Q: The target is archemetzincin, from bacteria, with this sequence: MKAMRKVILPFEGTSPGDILHLLEDLAQLRLAFQAGGPVPVPPQAFDPLRRQYRAEVLLSRVRAVPGEKAIGIADVDLYAGGLNFVFGLAEMPGKAAVVSLYRLRFGADEGLFRERAVKETVHEFGHTLGLPHCPHPRCVMHFSNTLEEVDSKGKTFCLSCQQKLPPGVFG

The starting minibinder is: MKIELTEEQKKIAKEAMKKAKEEAKKRGLDSVAFSLYKDSDGNVFLFYFREDGVYFVDLDSGRLYALQANYDMNGDWSTDVV

Folding the sequences together gives this model.
């Protein structure tokens, strides 16, 4: 079957090496993303009192790029609503999501950081496909409130979530 | 701060709350908590919290979002959801 067009859109300030590693790690999961951008972080997203960026503003920029699915990758701290911060935000279902690497590197060597980045990217990609959070604790769709919870789950969809996937996800 | 909704936003919020409650029931979850949030540009969102995580709806577009986030309940709970 024809694979959907999937794009990783880096925001400026994100290391090209981190993007290359993410693309490699996604490919190992049979999720072939192509790189777009980079694009500027919208300056109007910045909240000077919080010293964080509004995630929905970055997501709106991601929605504008060509492709069937697009995941923005930023290395700035994001928030949404009254929450403390977000690891990622996605339309559910929809085209677009955004992931922040900013907190994923905290306390991590390179390997752990890459695992966190791929887990969060696959999680938000799953939301764009219409998957809600999954109660299975090892599923990549399991909700994570902390880095320790991100580290406790796997990076793949469980069998239940796989059965809900539309055609064209892999490849 | 008190968030006043337009009639169209109230309609979107009521529909979103109905769908969120129906989905929680299907998944065997307890109750759903709702909260309104207004950003610095004046956009209004309906957040809802379940045991399986956090979601929100943009009250102008009706678009649903999901997220991975750190939160505690320090922010305003909804004062008025009609």
């Amino acid at each position: 079957m024809k694979a959907m067009r999937k794009v990783i859109l880096p925001f400026e300030g994100t290391s090209p090496g981190d993007i290359l590693h993410l693309l490699e790690d996604l490919a190992q999961l049979r999720l072939a993303f192509q790189a777009g951008g980079p694009v500027p972080v919208p300056p109007q997203a910045f909240d000077p009192l919080r010293r964080q960026y509004r995630a929905e503003v970055l997501l709106s920029r991601v929605r504008a790029v060509p492709g069937e699915k697009a995941i923005g990758i930023a290395d700035v701290d994001l928030y949404a609503g009254g929450l403390n911060f977000v690891f990622g935000l996605a339309e559910m279902p929809g085209k677009a999501a955004v992931v922040s690497l900013y907190r994923l590197r905290f306390g991590a060597d390179e390997g752990l950081f890459r695992e966190r980045a791929v887990k969060e990217t696959v999680h938000e990609f799953g939301h764009t496909l219409g998957l809600p959070h999954c109660p299975h604790p090892r599923c990549v769709m399991h909700f994570s409130n902390t880095l320790e919870e991100v580290d406790s789950k796997g990076k793949t969809f469980c069998l239940s979530c796989q059965q809900k996937l539309p055609p064209g996800v892999f490849g | 701060m008190k968030i006043e909704l337009t009639e169209e936003q109230k309609k979107i919020a009521k529909e979103a709350m109905k769908k969120a409650k129906e989905e929680a029931k299907k998944r065997g979850l307890d109750s759903v908590a709702f909260s309104l949030y207004k950003d610095s540009d004046g956009n209004v969102f309906l957040f809802y919290f379940r045991e399986d995580g956090v979601y929100f709806v943009d009250l102008d577009s009706g678009r649903l979002y999901a997220l991975q986030a750190n939160y505690d309940m320090n922010g305003d709970w909804s004062t008025d959801v009609v």

A: All structures and binding effects here are predictions from modelled interfaces, not measurements.

Q: The binder's Ala69 rests against the target's Leu83 and Val86. Does valine in place of Ala69 leave affinity intact?

A: No, predicted affinity drops sharply. The model finds no convincing bound arrangement, which suggests too little room for a branched side chain. The starting sequence remains the working design.

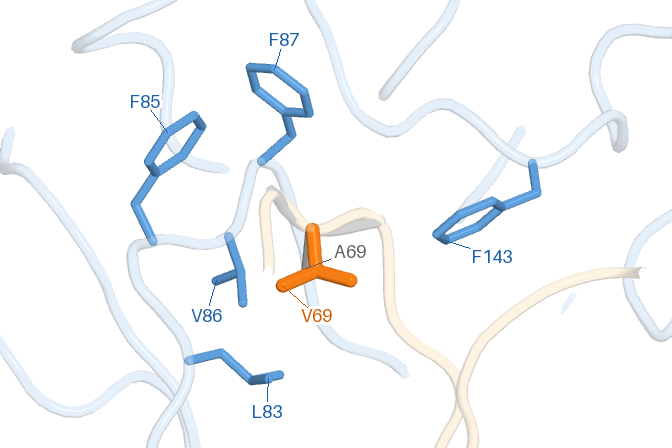
Valine in place of Ala69 near the target's Leu83 and Val86, with the old side chain gray, the new one orange and target residues blue. Dashes in these pictures mark polar contacts in a single prediction; the description keeps to bonds found in a majority of the models.

Q: The binder's helix residue Arg27 hydrogen-bonds to the backbone of the target's His133, while its loop residue Asp72 grazes the target's Asn84. What is the effect of threonine in place of Arg27 with histidine in place of Asp72?

A: Unfavourable: predicted binding suffers. Threonine makes no lasting contact, probably being too short, and histidine only brushes the target's Gly82 and Asn84. The lost hydrogen bond may matter, but neither edit is isolated.

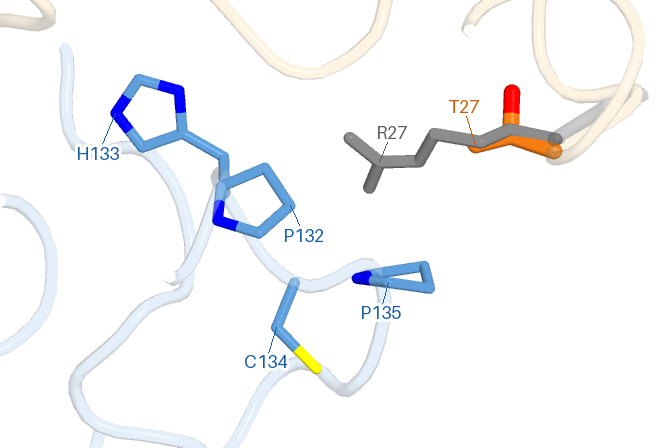
Threonine in place of Arg27, near the target's Pro132 and His133.

Q: The binder's Leu67, in its fourth strand, lies against the target's Leu83 and Leu89. Should I expect isoleucine in place of Leu67 to change binding?

A: Yes, for the worse in the model. Isoleucine keeps Leu83 but trades Leu89 for the target's Val86, and the binder's Phe49 comes away from Leu83. Branching next to the backbone seems to suit this hydrophobic patch poorly.

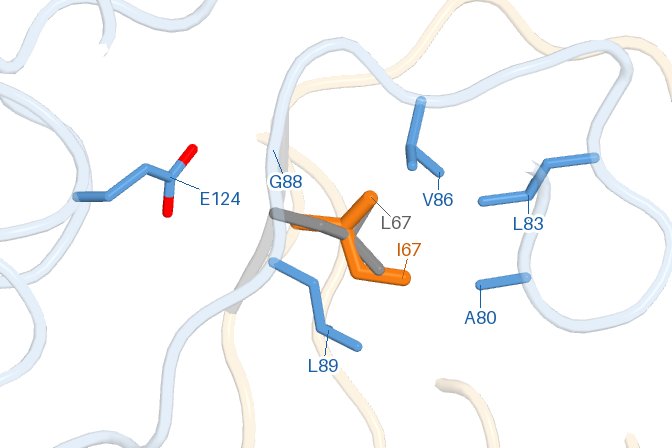
Isoleucine in place of Leu67, among the target's Leu83, Val86 and Leu89.

Q: The binder's Leu64 pairs backbones with the target's Met92 and touches its side chain. Does a variant with lysine in place of Leu64 hold on more tightly?

A: Seemingly yes, as predicted binding improves. Lysine makes the same contacts, so they do not explain the gain. Lys64 joins the working design.

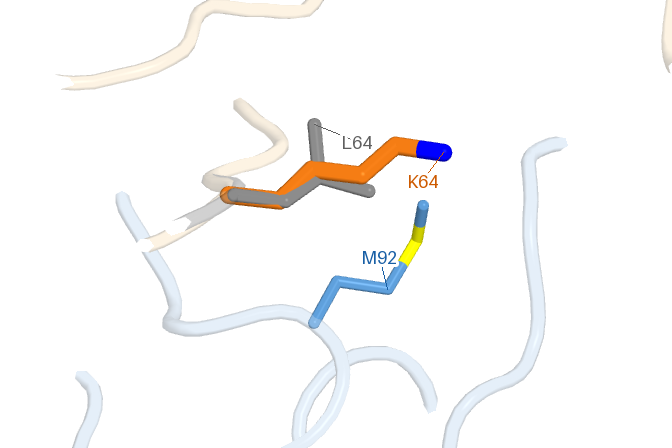
Lysine in place of Leu64, beside the target's Met92.

Q: The binder's Tyr65 covers the target's Leu59, Leu89, Ala90 and Glu91 and hydrogen-bonds to the target's Arg63. Does leucine in place of Tyr65 hurt binding?

A: Yes, predicted binding is badly hurt. Leucine retains only Leu89 and Glu91. Spanning this surface probably takes the long, flat ring, and leucine also lacks a hydroxyl to offer the arginine.

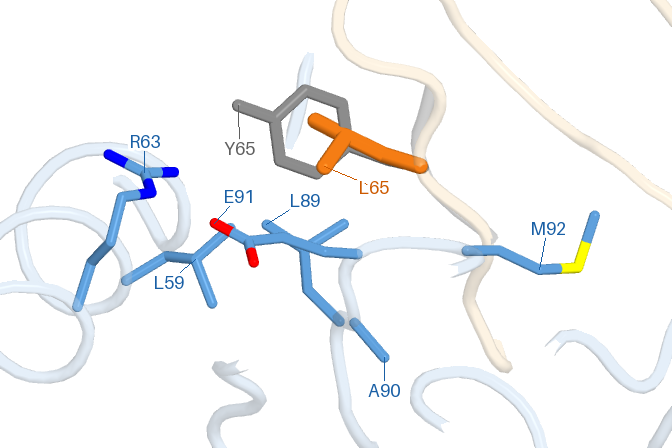
Leucine in place of Tyr65, with the target's Leu59, Arg63, Leu89 and Glu91.

Q: The binder's Asp52 and Tyr55 both hydrogen-bond to the target's His133, with Tyr55 also against the target's Met92. The binder's Tyr71 contacts the target's Leu83 and Phe143. Is affinity intact with threonine in place of Asp52, leucine in place of Tyr55 and alanine in place of Tyr71?

A: No, computed affinity falls steeply. Thr52 and Leu55 make no hydrogen bonds to His133, and Ala71 keeps just a backbone bond to the target's Asn145. New backbone pairing further along the binder's loop apparently cannot offset these combined losses.

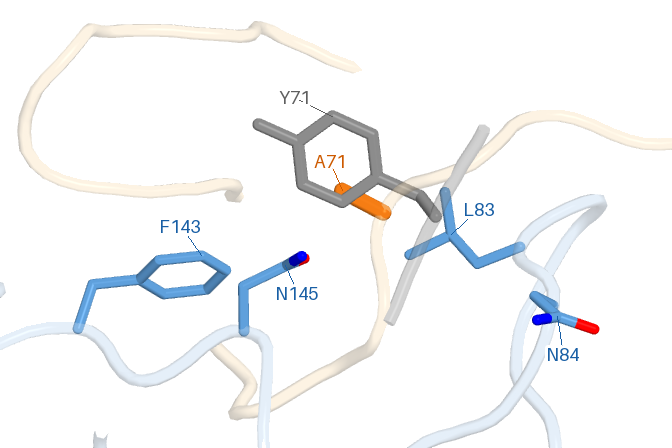
Alanine in place of Tyr71, near the target's Leu83, Phe143 and Asn145.

Q: The binder's Phe47 meets the target's Gly81 and Leu83, its Ala66 the target's Met92 and His127, and its Trp77 the target's Gly82 and Leu83. How would you characterise isoleucine in place of Phe47, serine in place of Ala66 and tyrosine in place of Trp77?

A: Very unfavourable for predicted binding. Serine adds a hydrogen bond to His127, but isoleucine loses Leu83 and tyrosine has no stable contact. Uncovering hydrophobic Leu83 may outweigh the new bond, though the edits cannot be separated.

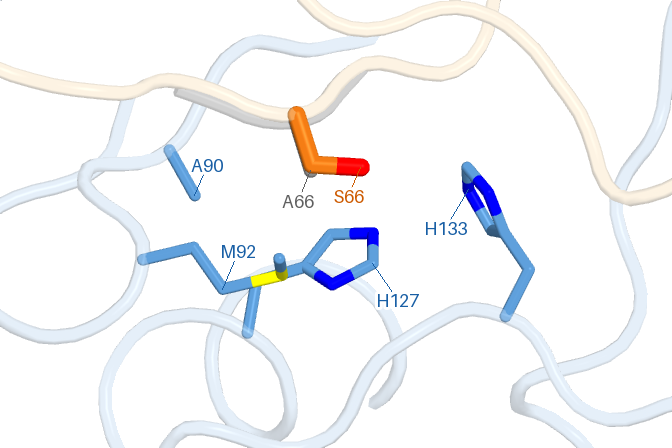
Serine in place of Ala66, near the target's Met92 and His127.

Q: The binder's Arg27 and Tyr55 bond to the target's His133, and its Lys64 lies along the target's Met92. Should binding change with methionine in place of Arg27, histidine in place of Tyr55 and glutamate in place of Lys64?

A: Expect a large change for the worse. Met27 and His55 both lose His133, and Glu64 keeps only its backbone pairing with Met92. Methionine has no hydrogen-bond donor in its side chain and histidine is shorter than tyrosine, which may explain part of the decline.

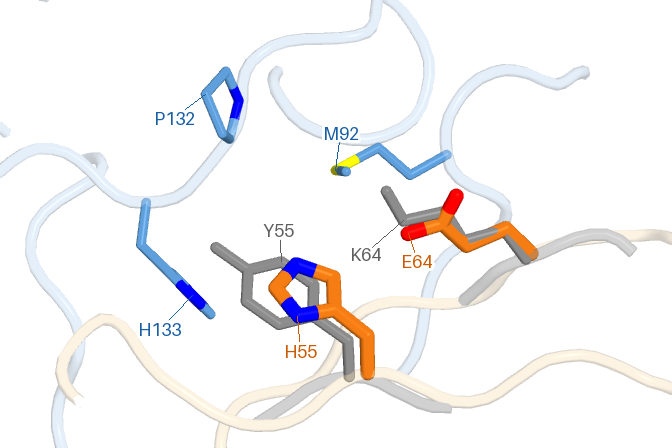
Histidine in place of Tyr55 and glutamate in place of Lys64, near the target's Met92 and His133.

Q: The binder's Phe45 skims the target's Glu56, its Tyr55 holds the target's Met92 and His133, and its Asn70 hydrogen-bonds with the target's Asn84, Phe85 and Asn145. Is the grip tighter with leucine in place of Phe45, asparagine in place of Tyr55 and lysine in place of Asn70?

A: Seemingly not; the modelled grip loosens. Leu45 and Asn55 scarcely reach the target, and Lys70 merely leans on Phe85, without even the backbone pairing. A compact amide that both donates and accepts hydrogen bonds probably fits position 70 better, though the lost tyrosine could matter as much.

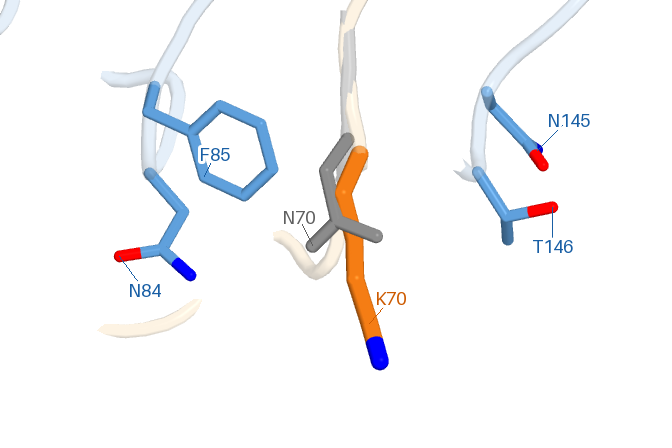
Lysine in place of Asn70, near the target's Asn84, Phe85 and Asn145.

Q: The binder's Lys64 touches the target's Met92, and its Leu67 the target's Leu83 and Leu89. Does serine in place of Lys64 with methionine in place of Leu67 hurt binding?

A: No, it is predicted to help. Serine keeps just the backbone pairing with Met92, and methionine contacts Leu89. The binder's Val54 now reaches Leu83, and its Ala69 gains a backbone bond to the target's Asn145. Flexible, unbranched methionine may let its neighbours settle, but the credit belongs to the pair. Both edits enter the working design.

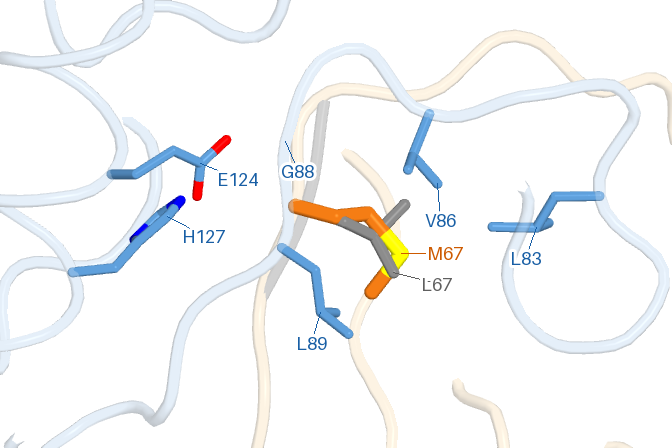
Methionine in place of Leu67, near the target's Leu83 and Leu89.

Q: The binder's Phe47 sits on the target's Gly81 and Leu83, and its Ala69 on the target's Val86. Does affinity survive histidine in place of Phe47 with arginine in place of Ala69?

A: No, predicted affinity plunges, and no reliable complex emerges. Arginine may crowd the spot where valine also fared badly, while histidine brings polarity to a hydrophobic contact. Either could be responsible.

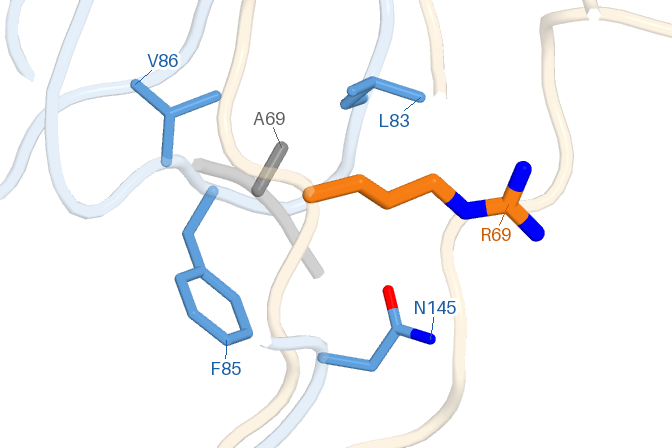
Arginine in place of Ala69, near the target's Leu83 and Val86.

Q: The binder's Tyr37 lies over the target's Gly81 and Gly82. Its Gln68 pairs with the backbone of the target's Phe87 and Gly88, touches His123 and hydrogen-bonds to Glu120, Ser144 and Lys153. What is the effect of phenylalanine in place of Tyr37 with valine in place of Gln68?

A: Strongly unfavourable in the prediction, which cannot place the binder with confidence. Valine has neither the reach nor the amide for that polar pocket, making it the likelier cause, although the missing tyrosine hydroxyl may contribute.

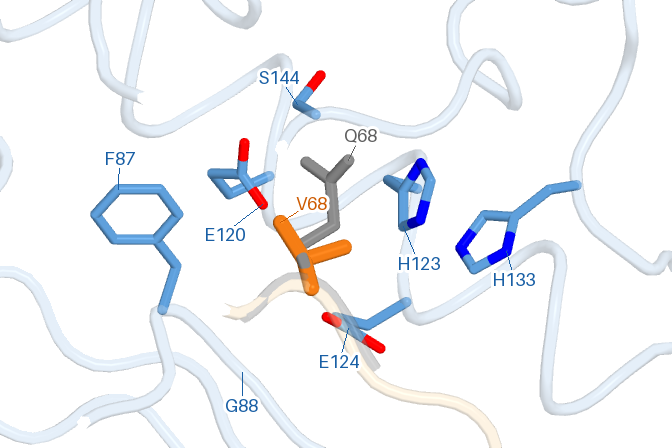
Valine in place of Gln68, with the target's Phe87, Glu120, His123 and Ser144.

Q: The binder's Met67 contacts the target's Leu89, and its Tyr71 the target's Leu83 and Phe143. Should I expect threonine in place of Met67 with arginine in place of Tyr71 to leave binding intact?

A: No, predicted binding changes for the worse. Threonine loses Leu89, arginine turns to the target's Asn145, and the binder's Gln68 gives up some hydrogen bonds. Both polar replacements withdraw from hydrophobic surface, a plausible shared cause.

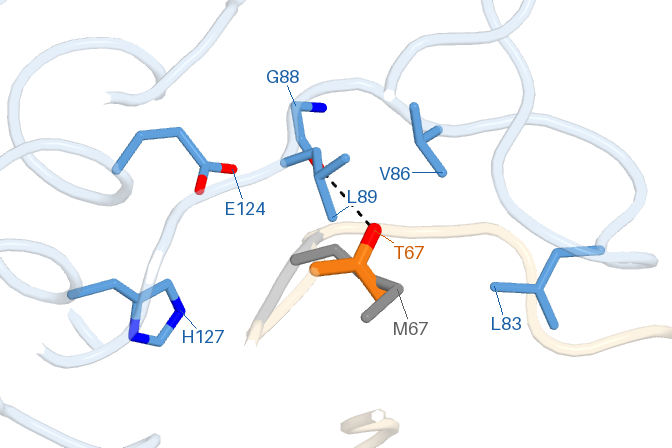
Threonine in place of Met67, near the target's Val86 and Leu89.

Q: The binder's Phe47, Phe49 and Tyr71 all touch the target's Leu83. Does a variant with tyrosine in place of Phe47, isoleucine in place of Phe49 and alanine in place of Tyr71 hold on more tightly?

A: Seemingly not; its predicted grip is far looser. Tyr47 gains a hydrogen bond to the backbone of the target's Gly81, but every edited position loses Leu83, as does the binder's Val54. The aromatic cluster around that leucine appears to be worth more than the added bond.

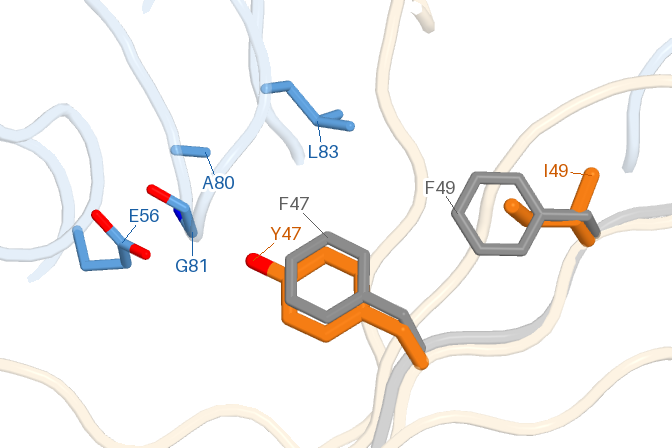
Tyrosine in place of Phe47 and isoleucine in place of Phe49, near the target's Gly81 and Leu83.

Q: The binder's Tyr37, in its first strand, rests on the target's Gly81 and Gly82. Does methionine in place of Tyr37 hurt binding?

A: Yes, severely, according to the model. Methionine touches only Gly82, and the binder's Ala69 and Asn70 lose hydrogen bonds to the target's Asn145. Glycines leave the backbone exposed, and a flat ring probably covers it better than a flexible chain.

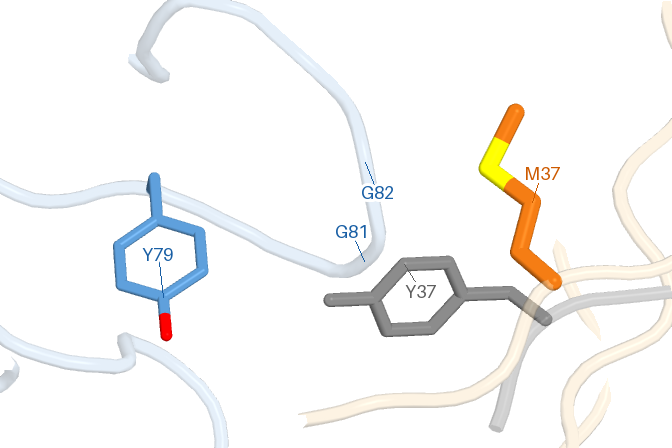
Methionine in place of Tyr37, beside the target's Gly81 and Gly82.

Q: The binder's Ala33 has no regular target contact, its Phe45 grazes the target's Glu56, and its Phe56 touches the target's Leu89. Is affinity intact with glutamate in place of Ala33, tyrosine in place of Phe45 and alanine in place of Phe56?

A: Predicted affinity actually increases. Tyr45 settles against Glu56, while Glu33 and Ala56 make no persistent contact. The binder's Gln68 gains a bond to the target's His123 and contact with Phe143, but loses its bond to Lys153. Removing a bulky ring may let the sheet seat better, though no edit is isolated. All three join the working design.

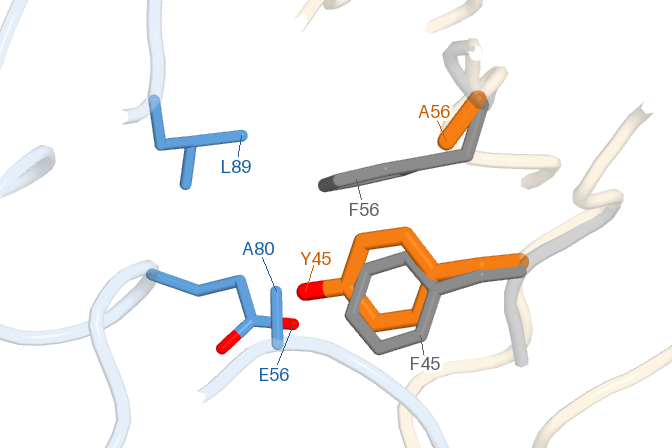
Tyrosine in place of Phe45 and alanine in place of Phe56, near the target's Glu56 and Leu89.

Q: The binder's Met67 now touches the target's Leu83 and Leu89, its Gln68 bonds to the target's Glu120, His123 and Ser144, and its Val82 stays clear of the interface. How would you characterise leucine in place of Met67, glutamate in place of Gln68 and isoleucine in place of Val82?

A: Unfavourable: computed binding weakens. Leu67 loses Leu83, and Ile82 stays clear too. Glu68 forms a salt bridge with the target's Lys153 but loses the bonds to Glu120 and His123. Its negative charge beside Glu120 is a likely penalty.

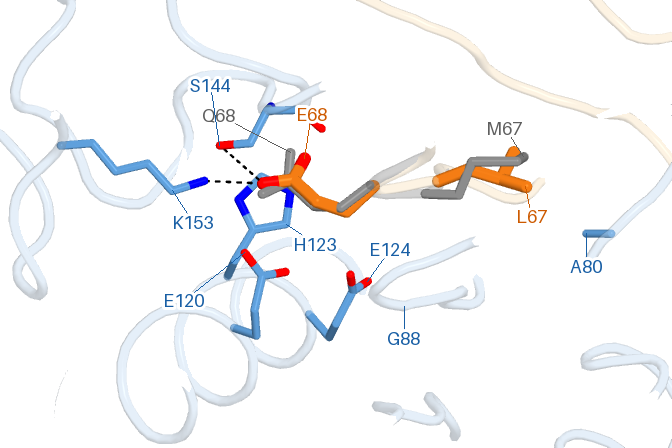
Glutamate in place of Gln68 and leucine in place of Met67, with the target's Glu120, His123 and Lys153.

Q: Which design comes out best overall?

A: The one carrying Glu33, Tyr45, Ala56, Ser64 and Met67. It has a confidently modelled interface and is predicted to bind far better than the start: MKIELTEEQKKIAKEAMKKAKEEAKKRGLDSVEFSLYKDSDGNVYLFYFREDGVYAVDLDSGRSYAMQANYDMNGDWSTDVV

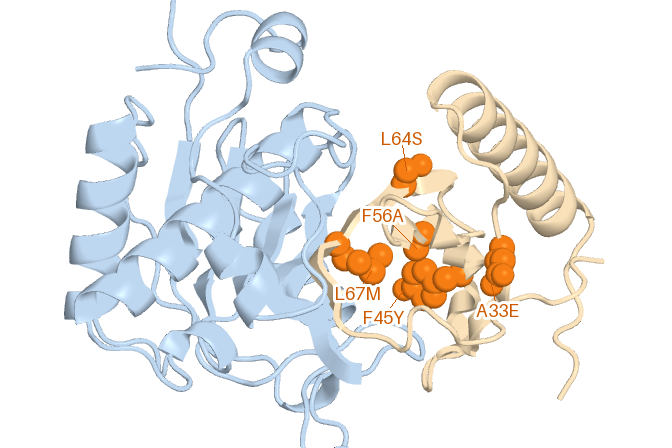
The final complex, with the target pale blue, the binder pale orange and side chains that differ from the start as orange spheres.

Q: What does this target want from a binder?

A: The predictions favour a binder strand, residues 64 to 70, that pairs backbones with the target between Asn84 and Met92. Along that strand they favour tyrosine at 65, an unbranched hydrophobic chain at 67, neutral glutamine at 68 for the pocket by the target's Glu120, small alanine at 69 and asparagine at 70. Position 64 can be lysine or serine.

Around the strand, they favour the binder's Tyr37 over the target's Gly81 and Gly82, and its Phe47, Phe49, Tyr71 and Trp77 around the target's Leu83. The binder's Arg27, Asp52 and Tyr55 supply hydrogen bonds to the target's His133. Apart from positions 37, 64, 65, 67 and 69, these preferences rest on combined edits.

The things to avoid are bulk at 69, branching next to the backbone at 67, an acidic or hydrophobic residue at 68, and trading the cover on the target's Leu83 for an extra hydrogen bond.